The target is an Arm DNA-binding domain-containing protein from Pseudomonadota bacteria. The site is a mostly helical surface, with a short strand and some loops alongside, where charged side chains mix with methionines, valines and a tryptophan.

Target sequence: MLTNLALKALKPEPKPYKKSDGGGLFILVEANGSKLWRFTYRHKGKQKLLSGGRFPQVSLVEARAWREMMKHQLALGLDPSEERRKEAEATSVGEGSSFEDVAREWLEARMLS

The binder is a nanobody, numbered sequentially along its chain, and it starts as: QVQLQESGGGLVQAGGSLRLSCAASGSSIRYRAMGWYRQAPGKEREFVATISQVGRTNYADSVKGRFTISRDNAKNTVYLQMNSLKPEDTAVYYCAVGGLGPGSPRGEYVYWGQGTQVTVSS

This is the structural model for those sequences.
């Protein structure tokens, strides 16, 4: 189990590495020092991975709540990656790098124009 | 999909109070960030307040100390308590619900309500 102190203490290494918080949630530490939330799960026999933003902008408590949302979706028989894709398509027309970045920028531009 | 309906707007004297409600339907808001934005005639929409799925709040400087955002997940509803209202608070207030990613202070908002008019007279 991760702690805020442990997360703050993580240092970049020449190769990316990960530290688990259990239940499919882990932090990925990239060589450039970025600390990225990830969630891995299995659905219909396939291993899948979702991006959850950056620490510390997304806190440990928020990342854990995100994990619980996705576990709830899985318990209902839904695929979290597909649900996120469907929502991005309903609110965006752009090609995405990360779902969160693209959806936010596109949505705000449409709402402000 | 999430549908949002704002209520509680109206005409109020400067110094007065209003409580806005935003009722969500279609799916639960339990795991989503929620927010309030406002738009005055001829101006750009501006951020007012957000509340994350874990209850972390953030406010625009212009409303800090006067407005309070809260949520009741059991009622699938978010609120904005507005106290010490000023004429410059006059706007259409929009409720917004965040996407399926983790929350953030200014959030990624994917569904919006129709808005409720708040008018503050001097």
């Amino acid at each position: 189990m991760l702690t805020n102190l442990a997360l703050k203490a993580l240092k970049p290494e020449p190769k990316p590495y990960k530290k688990s918080d259990g239940g499919g949630l882990f932090i990925l530490v990239e060589a450039n020092g970025s600390k990225l939330w990830r969630f891995t799960y299995r659905h219909k026999g396939k291993q899948k991975l979702l991006s959850g933003g950056r620490f510390p902008q997304v806190s440990l408590v928020e990342a854990r709540a995100w994990r619980e949302m996705m576990k709830h979706q899985l318990a209902l028989g839904l695929d979290p990656s597909e649900e996120r894709r469907k929502e991005a398509e309903a609110t965006s027309v752009g090609e995405g790098s990360s779902f969160e970045d693209v959806a936010r920028e596109w949505l705000e531009a449409r709402m402000l124009s | 999909q999430v549908q949002l309906q704002e209520s509680g707007g109206g005409l109020v004297q400067a110094g007065g109070s209003l409580r806005l409600s935003c009722a969500a339907s279609g799916s639960s808001i339990r795991y989503r960030a929620m927010g309030w934005y406002r738009q005055a005639p001829g101006k750009e929409r501006e951020f007012v307040a957000t509340i994350s799925q874990v209850g972390r709040t953030n406010y625009a400087d212009s409303v800090k100390g006067r407005f309070t955002i809260s949520r009741d997940n059991a009622k699938n509803t978010v609120y904005l308590q507005m106290n010490s209202l000023k004429p410059e608070d006059t706007a259409v207030y929009y409720c917004a619900v965040g996407g399926l990613g983790p929350g953030s202070p200014r959030g990624e908002y994917v569904y919006w309500g129709q808005g409720t008019q708040v008018t503050v007279s001097s």

All structures and outcomes here come from computation, and none has been measured in an experiment. Each trial mutates the best design so far, called the reference, and is compared with it.

## Positions 103 and 108

What happens on changing glycine 103 to phenylalanine and glutamate 108 to glutamine, both in the nanobody's CDR3 loop? Gly103 grazes the target's Val58 and Glu62, while Glu108 has no stable contact.

Predicted binding is stronger, and this becomes the reference. In a shifted pose, Phe103 rests against the target's Val58, and Gln108 makes no lasting contact. The added hydrophobic contact may help, as may removing a negative charge near an acidic site, but the two cannot be separated.

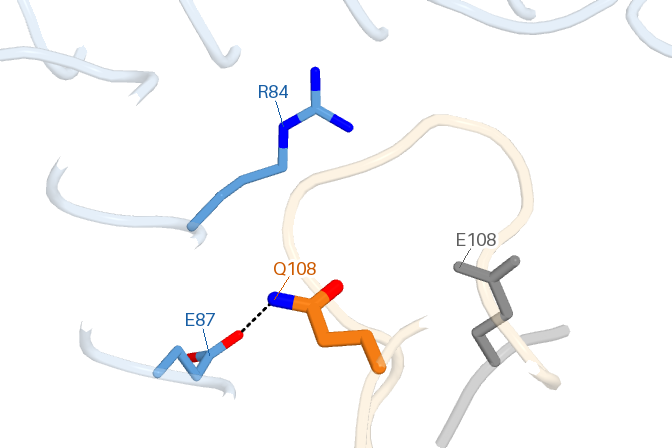
Glutamate 108 to glutamine near the target's Arg84 and Glu87, with the old side chain gray, the new one orange and target residues blue. Throughout, dashed lines are the polar contacts of just the one model drawn; the text goes by what most predictions agree on, which may be fewer bonds.

## Position 53

How does glutamine 53 to phenylalanine fare in CDR2? The glutamine only brushes the target's Ala65.

The modelled interaction gets much weaker, with no reliable pose, so the glutamine stays. A rigid ring may fit poorly where a flexible, polar side chain lay against the helix.

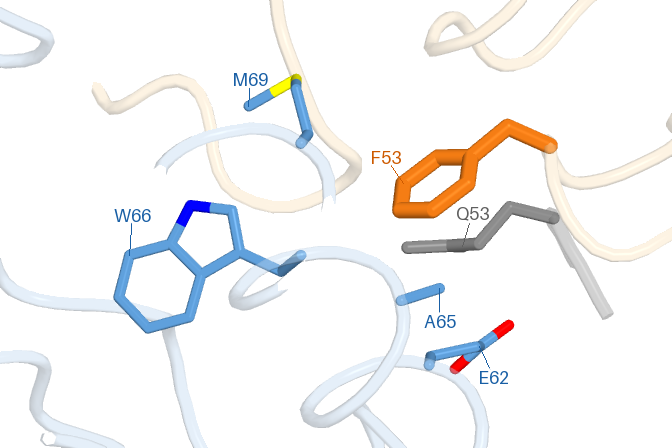
Glutamine 53 to phenylalanine, with the target's Glu62, Ala65, Trp66 and Met69.

## Position 102

What does proline 102 to asparagine do? This CDR3 proline nestles against the target's Gly52, Val58 and Trp66.

Predicted binding weakens, and the mutation is dropped. The pose moves, and Asn102 finds no lasting partner. Proline probably supplies both a nonpolar surface for this patch and a fixed bend in the loop.

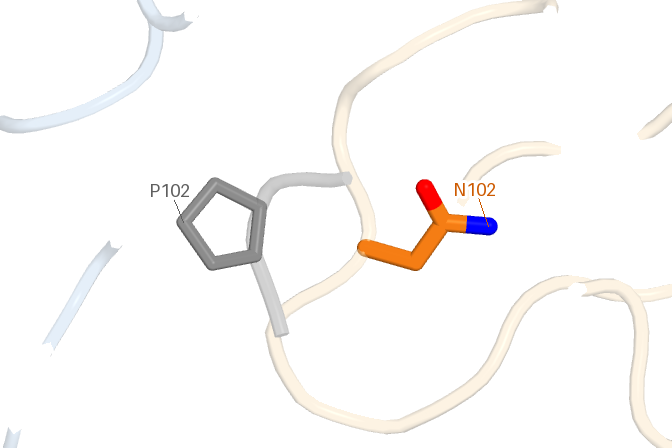
Proline 102 to asparagine, with no target residue near enough to be drawn.

## Position 31

Can leucine do an aromatic ring's job? The mutation is tyrosine 31 to leucine in CDR1, where the tyrosine lies against the target's Glu68, Met69 and His72.

Predicted binding is far weaker, and no dependable pose emerges. Leucine is hydrophobic, but it probably lacks the broad, flat face needed to cover this stretch of helix. Tyrosine stays.

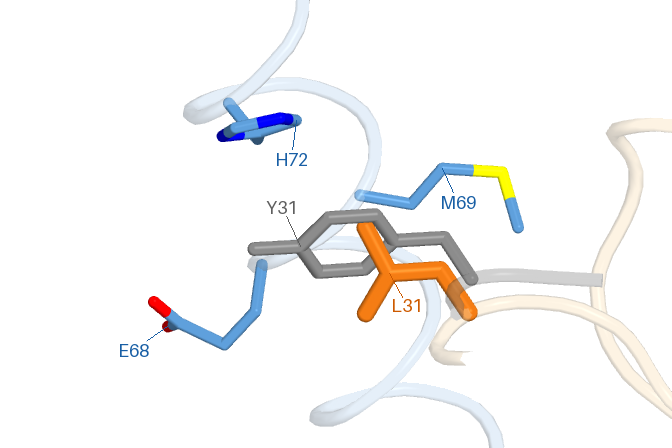
Tyrosine 31 to leucine, with the target's Glu68, Met69 and His72.

## Positions 56, 103 and 106

What comes of combining arginine 56 to glycine, phenylalanine 103 to tryptophan and arginine 106 to isoleucine? Arg56, in CDR2, hydrogen bonds to the target's Ser59 and forms a salt bridge with Glu62. In CDR3, Phe103 rests on the target's Val58, and Arg106 skims its Arg110, Met111 and Ser113.

The modelled interaction gets weaker, so the reference stands. Gly56 and Ile106 hold no contacts, and Trp103 only grazes the target's Val58 and Glu62. The shifted pose brings the nanobody's Asn58 onto the target's Arg110, and its Val110 onto Glu87. Losing the salt bridge is one plausible cost among several.

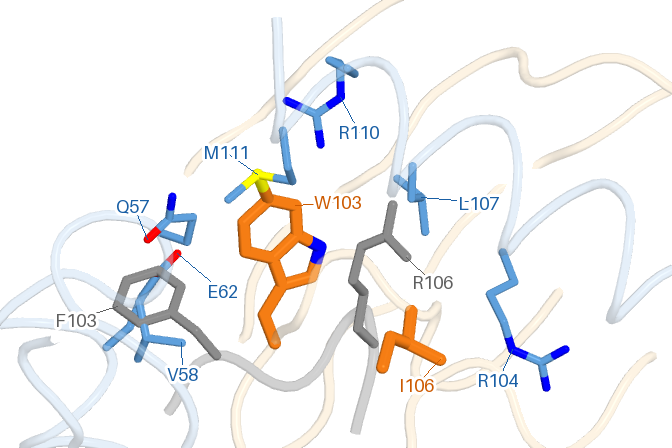
Phenylalanine 103 to tryptophan and arginine 106 to isoleucine, with target residues including Val58, Glu62, Arg110 and Met111.

## Positions 30 and 53

What if arginine 30 to valine, in CDR1, accompanies glutamine 53 to phenylalanine? Arg30 has no stable contact, and Gln53 lightly touches the target's Ala65.

Predicted binding falls sharply, and neither is kept. Val30 makes no contact, but Phe53 does settle against the target's Ala65 and Trp66. Meanwhile the pose shifts, separating the nanobody's Tyr31 from the target's Glu68 and its Leu100 from Met69. The ring may gain its contacts at the expense of others.

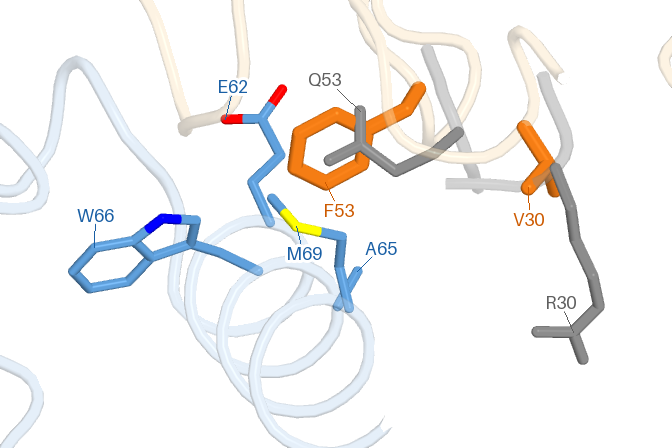
Glutamine 53 to phenylalanine and arginine 30 to valine, with the target's Glu62, Ala65, Trp66 and Met69.

## Positions 31, 50 and 54

How do tyrosine 31 to phenylalanine, threonine 50 to asparagine and valine 54 to isoleucine work together? Tyr31 covers the target's Glu68, Met69 and His72. In CDR2, Thr50 has no steady partner, and Val54 sits on the target's Val61.

The modelled interaction gets stronger, and all three enter the reference. The pose adjusts, with Phe31 on the target's Met69 and His72 and Ile54 reaching both Val61 and Glu62. The nanobody's Arg56 also leans on that glutamate, while Asn50 makes no contact. Position 31 appears able to spare its hydroxyl, and isoleucine's extra carbon may improve the fit, though no single mutation can be credited.

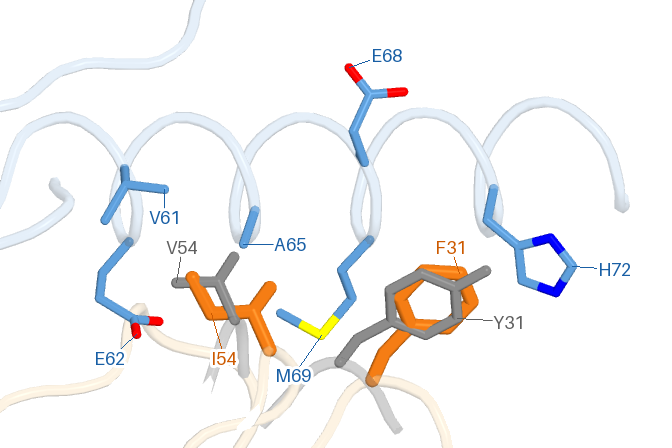
Tyrosine 31 to phenylalanine and valine 54 to isoleucine, with target residues including Val61, Glu62, Met69 and His72.

## Positions 56, 100 and 110

What follows from arginine 56 to serine, leucine 100 to tryptophan and valine 110 to glutamine? Arg56 lies against the target's Glu62. In CDR3, Leu100 contacts the target's Met69, Glu83, Arg84 and Glu87 and hydrogen bonds through its backbone to Trp66, while Val110 rests on Glu87 and Thr91.

Predicted binding is much weaker, with no trustworthy pose, and the set is discarded. Tryptophan may be too large for the leucine's enclosed spot, but three contacting residues change at once.

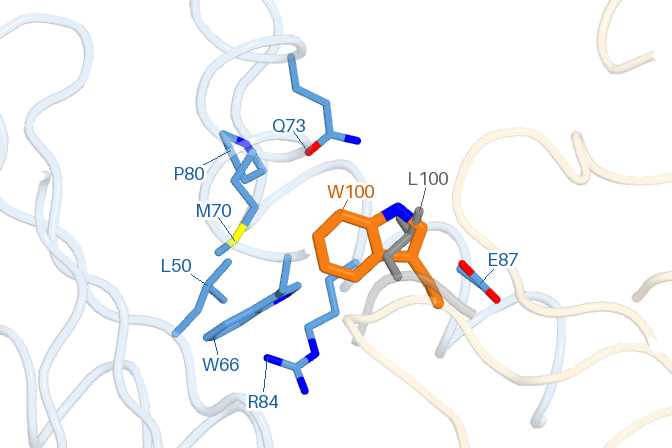
Leucine 100 to tryptophan, with target residues including Trp66, Met70, Gln73, Arg84 and Glu87.

## Position 53 in the current reference

How does glutamine 53 to phenylalanine fare in this setting? Gln53 now lies against the target's Ala65 and hydrogen bonds to its backbone.

The modelled interaction gets far weaker and has no convincing pose, so glutamine remains. A phenyl ring cannot make that hydrogen bond. It also fared badly before the bond appeared, which suggests that its shape is a problem too.

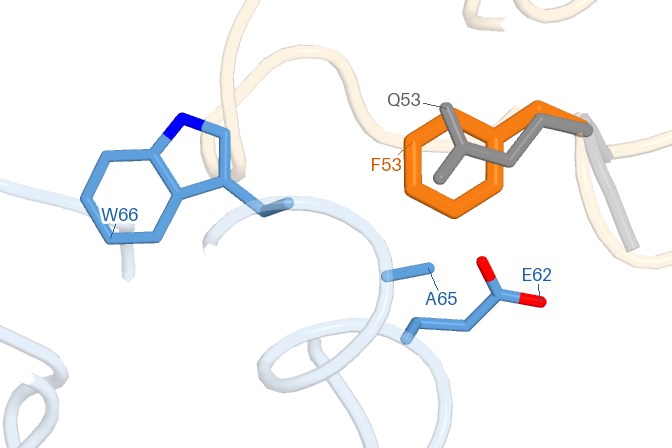
Glutamine 53 to phenylalanine, with the target's Glu62, Ala65 and Trp66.

## An amide at position 101

What is the effect of glycine 101 to asparagine in CDR3? The glycine makes only glancing contact with the target's Trp66, Met69 and Arg84.

Predicted binding is weaker, and the reference is unchanged. Asn101 leans on the target's Arg84, and the pose shifts. The backbone hydrogen bond of the nanobody's Leu100 switches from the target's Trp66 to Glu87, and Phe103 gains the target's Gly52 and Val58. However, Gln53 and Arg56 stop resting on the target's Ala65 and Glu62, respectively. The small polar side chain seems to offer too little to repay this rearrangement.

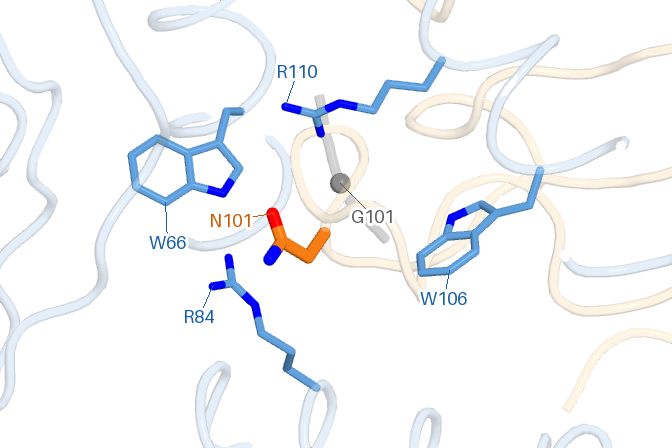
Glycine 101 to asparagine, with the target's Trp66, Arg84, Trp106 and Arg110.

## Positions 30 and 105

What about arginine 30 to valine with proline 105 to serine? Arg30 has no stable contact, and Pro105, in CDR3, just brushes the target's Gln57.

The modelled interaction weakens greatly, and both are rejected. Neither new residue holds a contact. In the altered pose, the nanobody's Leu100 gains a backbone hydrogen bond to the target's Glu87, while Arg56 no longer lies against Glu62. These contacts hardly explain so large a loss, which might reflect a looser loop or the missing positive charge.

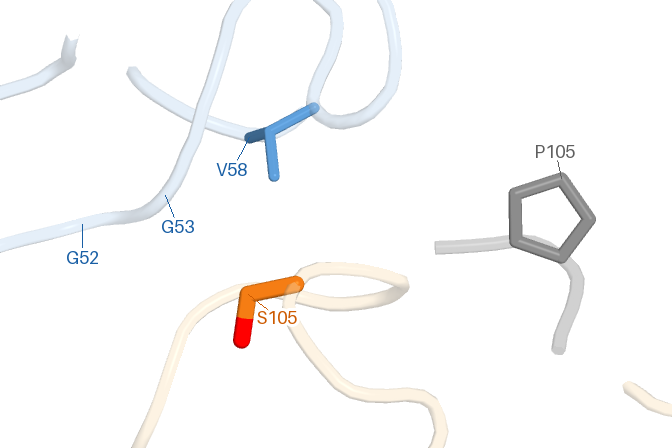
Proline 105 to serine, with the target's Gly52, Gly53 and Val58.

## A ring at position 101

What does glycine 101 to phenylalanine do? Gly101 is still only grazing the target's Trp66, Met69 and Arg84.

Predicted binding is stronger, making this the new reference. Phe101 packs against the target's Arg84, Ser98 and Asp101, and the neighboring Leu100 gains contact with the target's Met70. The ring probably fills space that glycine leaves empty and asparagine cannot span, and aromatic faces pair well with arginine.

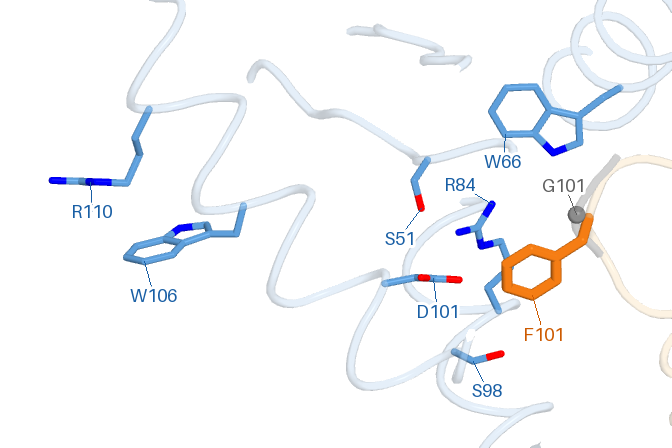
Glycine 101 to phenylalanine, with target residues including Trp66, Arg84, Ser98 and Asp101.

## Positions 54 and 101

What happens with isoleucine 54 to valine and phenylalanine 101 to glycine, both returns to starting residues? Ile54 now rests on the target's Glu62, and Phe101 on its Arg84, Ser98 and Asp101.

The modelled interaction gets weaker, so the reference holds. Val54 sits on the target's Val61, and Gly101 only skims its Trp66 and Arg84. As the pose moves, the nanobody's Ser52 meets the target's Glu62, and Arg56 and Pro105 reach its Gln57. But Gln53 loses its hydrogen bond, and Leu100 loses the target's Met70 and Gln73. This fits the ring's value in the previous trial, though valine's share is unknown.

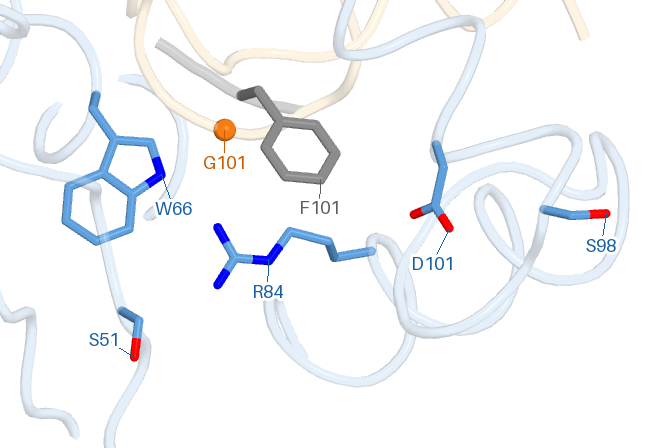
Phenylalanine 101 to glycine, with target residues including Trp66, Arg84, Ser98 and Asp101.

## Positions 31, 32 and 101

How does the design respond to phenylalanine 31 to valine, arginine 32 to tyrosine and phenylalanine 101 to valine? Phe31 covers the target's Glu68, Met69 and His72, and Arg32, also in CDR1, forms a salt bridge with its Glu87. Phe101 contacts the target's Arg84, Ser98 and Asp101.

Predicted binding drops steeply, no reliable pose is found, and none is kept. Two rings and a charge pair vanish together, and any of those losses could matter.

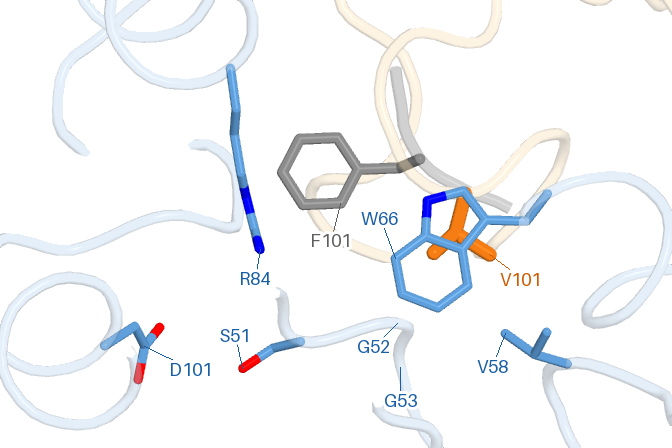
Phenylalanine 101 to valine, with target residues including Trp66, Arg84 and Asp101.

## Position 52

What does serine 52 to histidine bring to CDR2? The serine lightly touches the target's Glu62.

The modelled interaction gets weaker, and serine stays. His52 does press against the target's Glu62, but Phe103 loses its contact there. The nanobody's Gln53 also loses its hydrogen bond to the target's Ala65, and Phe101 parts from Ser98. The larger side chain may crowd better-placed neighbors.

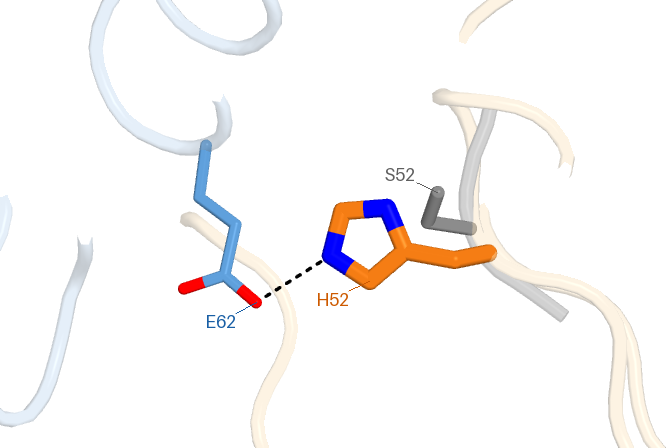
Serine 52 to histidine, with the target's Glu62.

## Positions 32 and 100

What results from arginine 32 to asparagine with leucine 100 to arginine? Arg32 pairs with the target's Glu87. Leu100 is surrounded by the target's Met69, Met70, Gln73, Glu83, Arg84 and Glu87, with a backbone hydrogen bond to Trp66.

Predicted binding is far weaker, without a dependable pose, and both are dropped. Despite the nearby glutamates, a pocket lined partly by methionines may resist a buried charge. The lost salt bridge could equally be responsible.

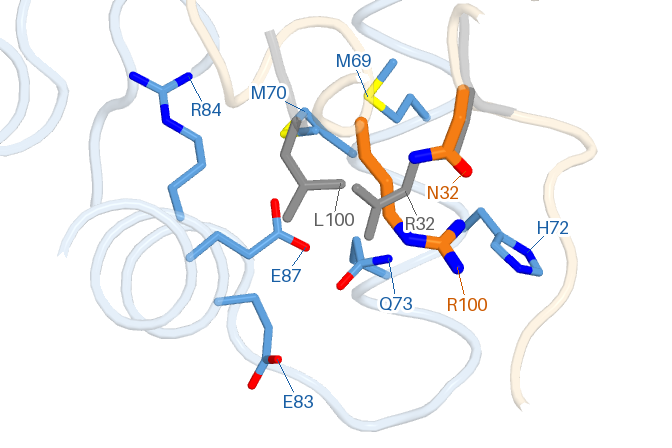
Leucine 100 to arginine and arginine 32 to asparagine, with target residues including Met69, Met70, Glu83 and Glu87.

## Position 110

How does valine 110 to proline fare? This CDR3 valine lies against the target's Glu87 and Thr91.

The modelled interaction gets much weaker, so valine remains. The pose shifts, and Pro110 keeps only the target's Thr91. The nanobody's Leu100 gains a backbone hydrogen bond to the target's Glu87 but loses Met70, and Phe101 loses Ser98. Proline's constrained backbone may reshape the loop that positions both residues.

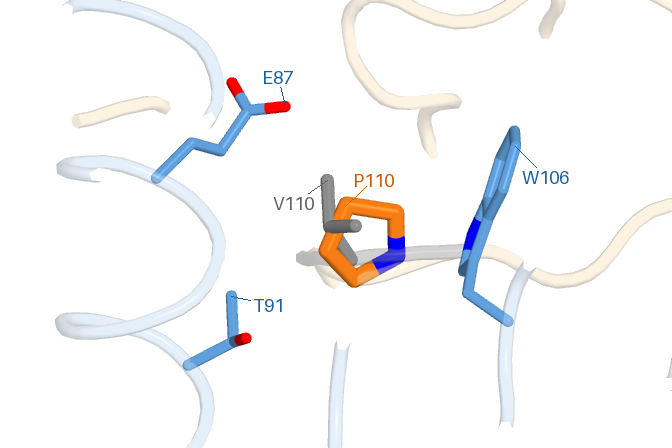
Valine 110 to proline, with the target's Glu87, Thr91 and Trp106.

## Position 99

What does glycine 99 to tyrosine do in CDR3? The glycine makes slight contact with the target's Met69 and Glu87.

Predicted binding is much weaker, with no credible pose, and glycine is retained. There may be no room for a ring here, or the loop may need glycine's backbone freedom.

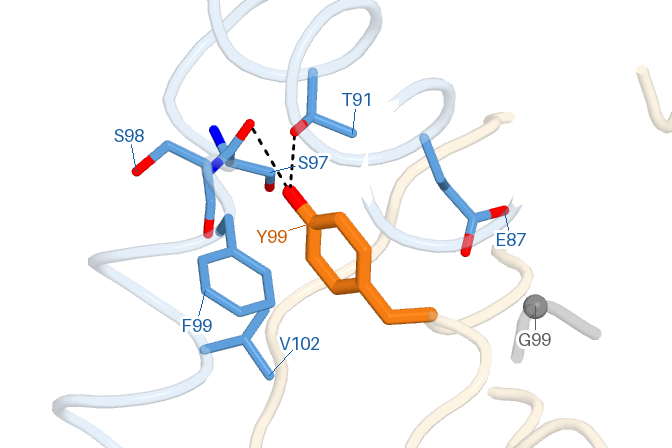
Glycine 99 to tyrosine, with target residues including Glu87, Thr91 and Ser98.

## Positions 54, 99 and 101

What if isoleucine 54 to tyrosine and phenylalanine 101 to leucine join glycine 99 to tyrosine? Ile54 rests on the target's Glu62, Gly99 grazes its Met69 and Glu87, and Phe101 contacts its Arg84, Ser98 and Asp101.

The modelled interaction gets far weaker, no reliable pose emerges, and the reference stands. Tyr99 alone has a similar effect, so this says little about the other two mutations.

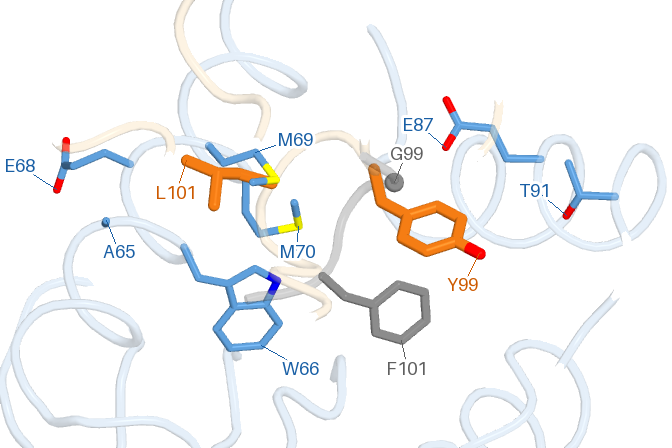
Phenylalanine 101 to leucine and glycine 99 to tyrosine, with target residues including Trp66, Met69, Glu87 and Thr91.

## What the target wants

The best design is the one made by glycine 101 to phenylalanine, which also carries Phe31, Asn50, Ile54, Phe103 and Gln108. Its predicted binding is much stronger than the starting nanobody's, and its interface is modelled with confidence.

Its sequence is: QVQLQESGGGLVQAGGSLRLSCAASGSSIRFRAMGWYRQAPGKEREFVANISQIGRTNYADSVKGRFTISRDNAKNTVYLQMNSLKPEDTAVYYCAVGGLFPFSPRGQYVYWGQGTQVTVSS

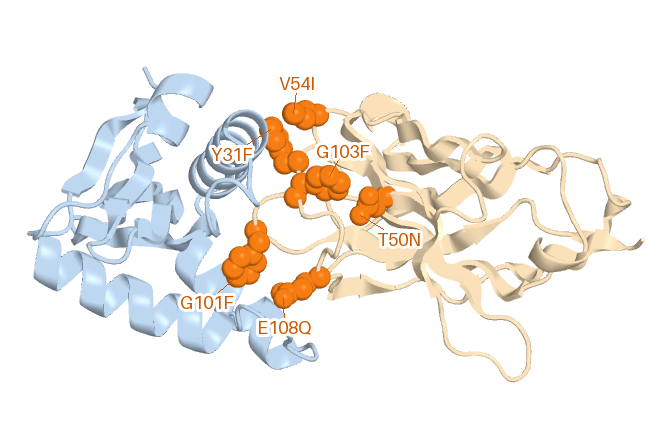
The whole final complex, with the target pale blue, the nanobody pale orange and side chains that differ from the start as orange spheres.

The predictions favor a hydrophobic run in CDR3. Leu100 fills the pocket by the target's Met69 and Met70, Phe101 covers its Arg84, Ser98 and Asp101, and Pro102 fits against its Gly52, Val58 and Trp66. Phe103 rests on the target's Glu62, Val110 and Tyr111 lie against its Glu87, and Gln108 hydrogen bonds to the backbone of its Glu95.

In the other loops, they favor an aromatic ring at 31 over the target's Met69 and His72, glutamine at 53 bonding to the backbone of its Ala65, and an aliphatic residue at 54. The nanobody's Arg32 and Arg56 form salt bridges with the target's Glu87 and Glu62, respectively, though neither arginine is tested alone.

They disfavor added bulk at nanobody positions 52, 53 and 99, leucine at 31, asparagine at 101 or 102, and proline at 110. A large side chain is favored where it adds contact while leaving its neighbors' hold on the target intact.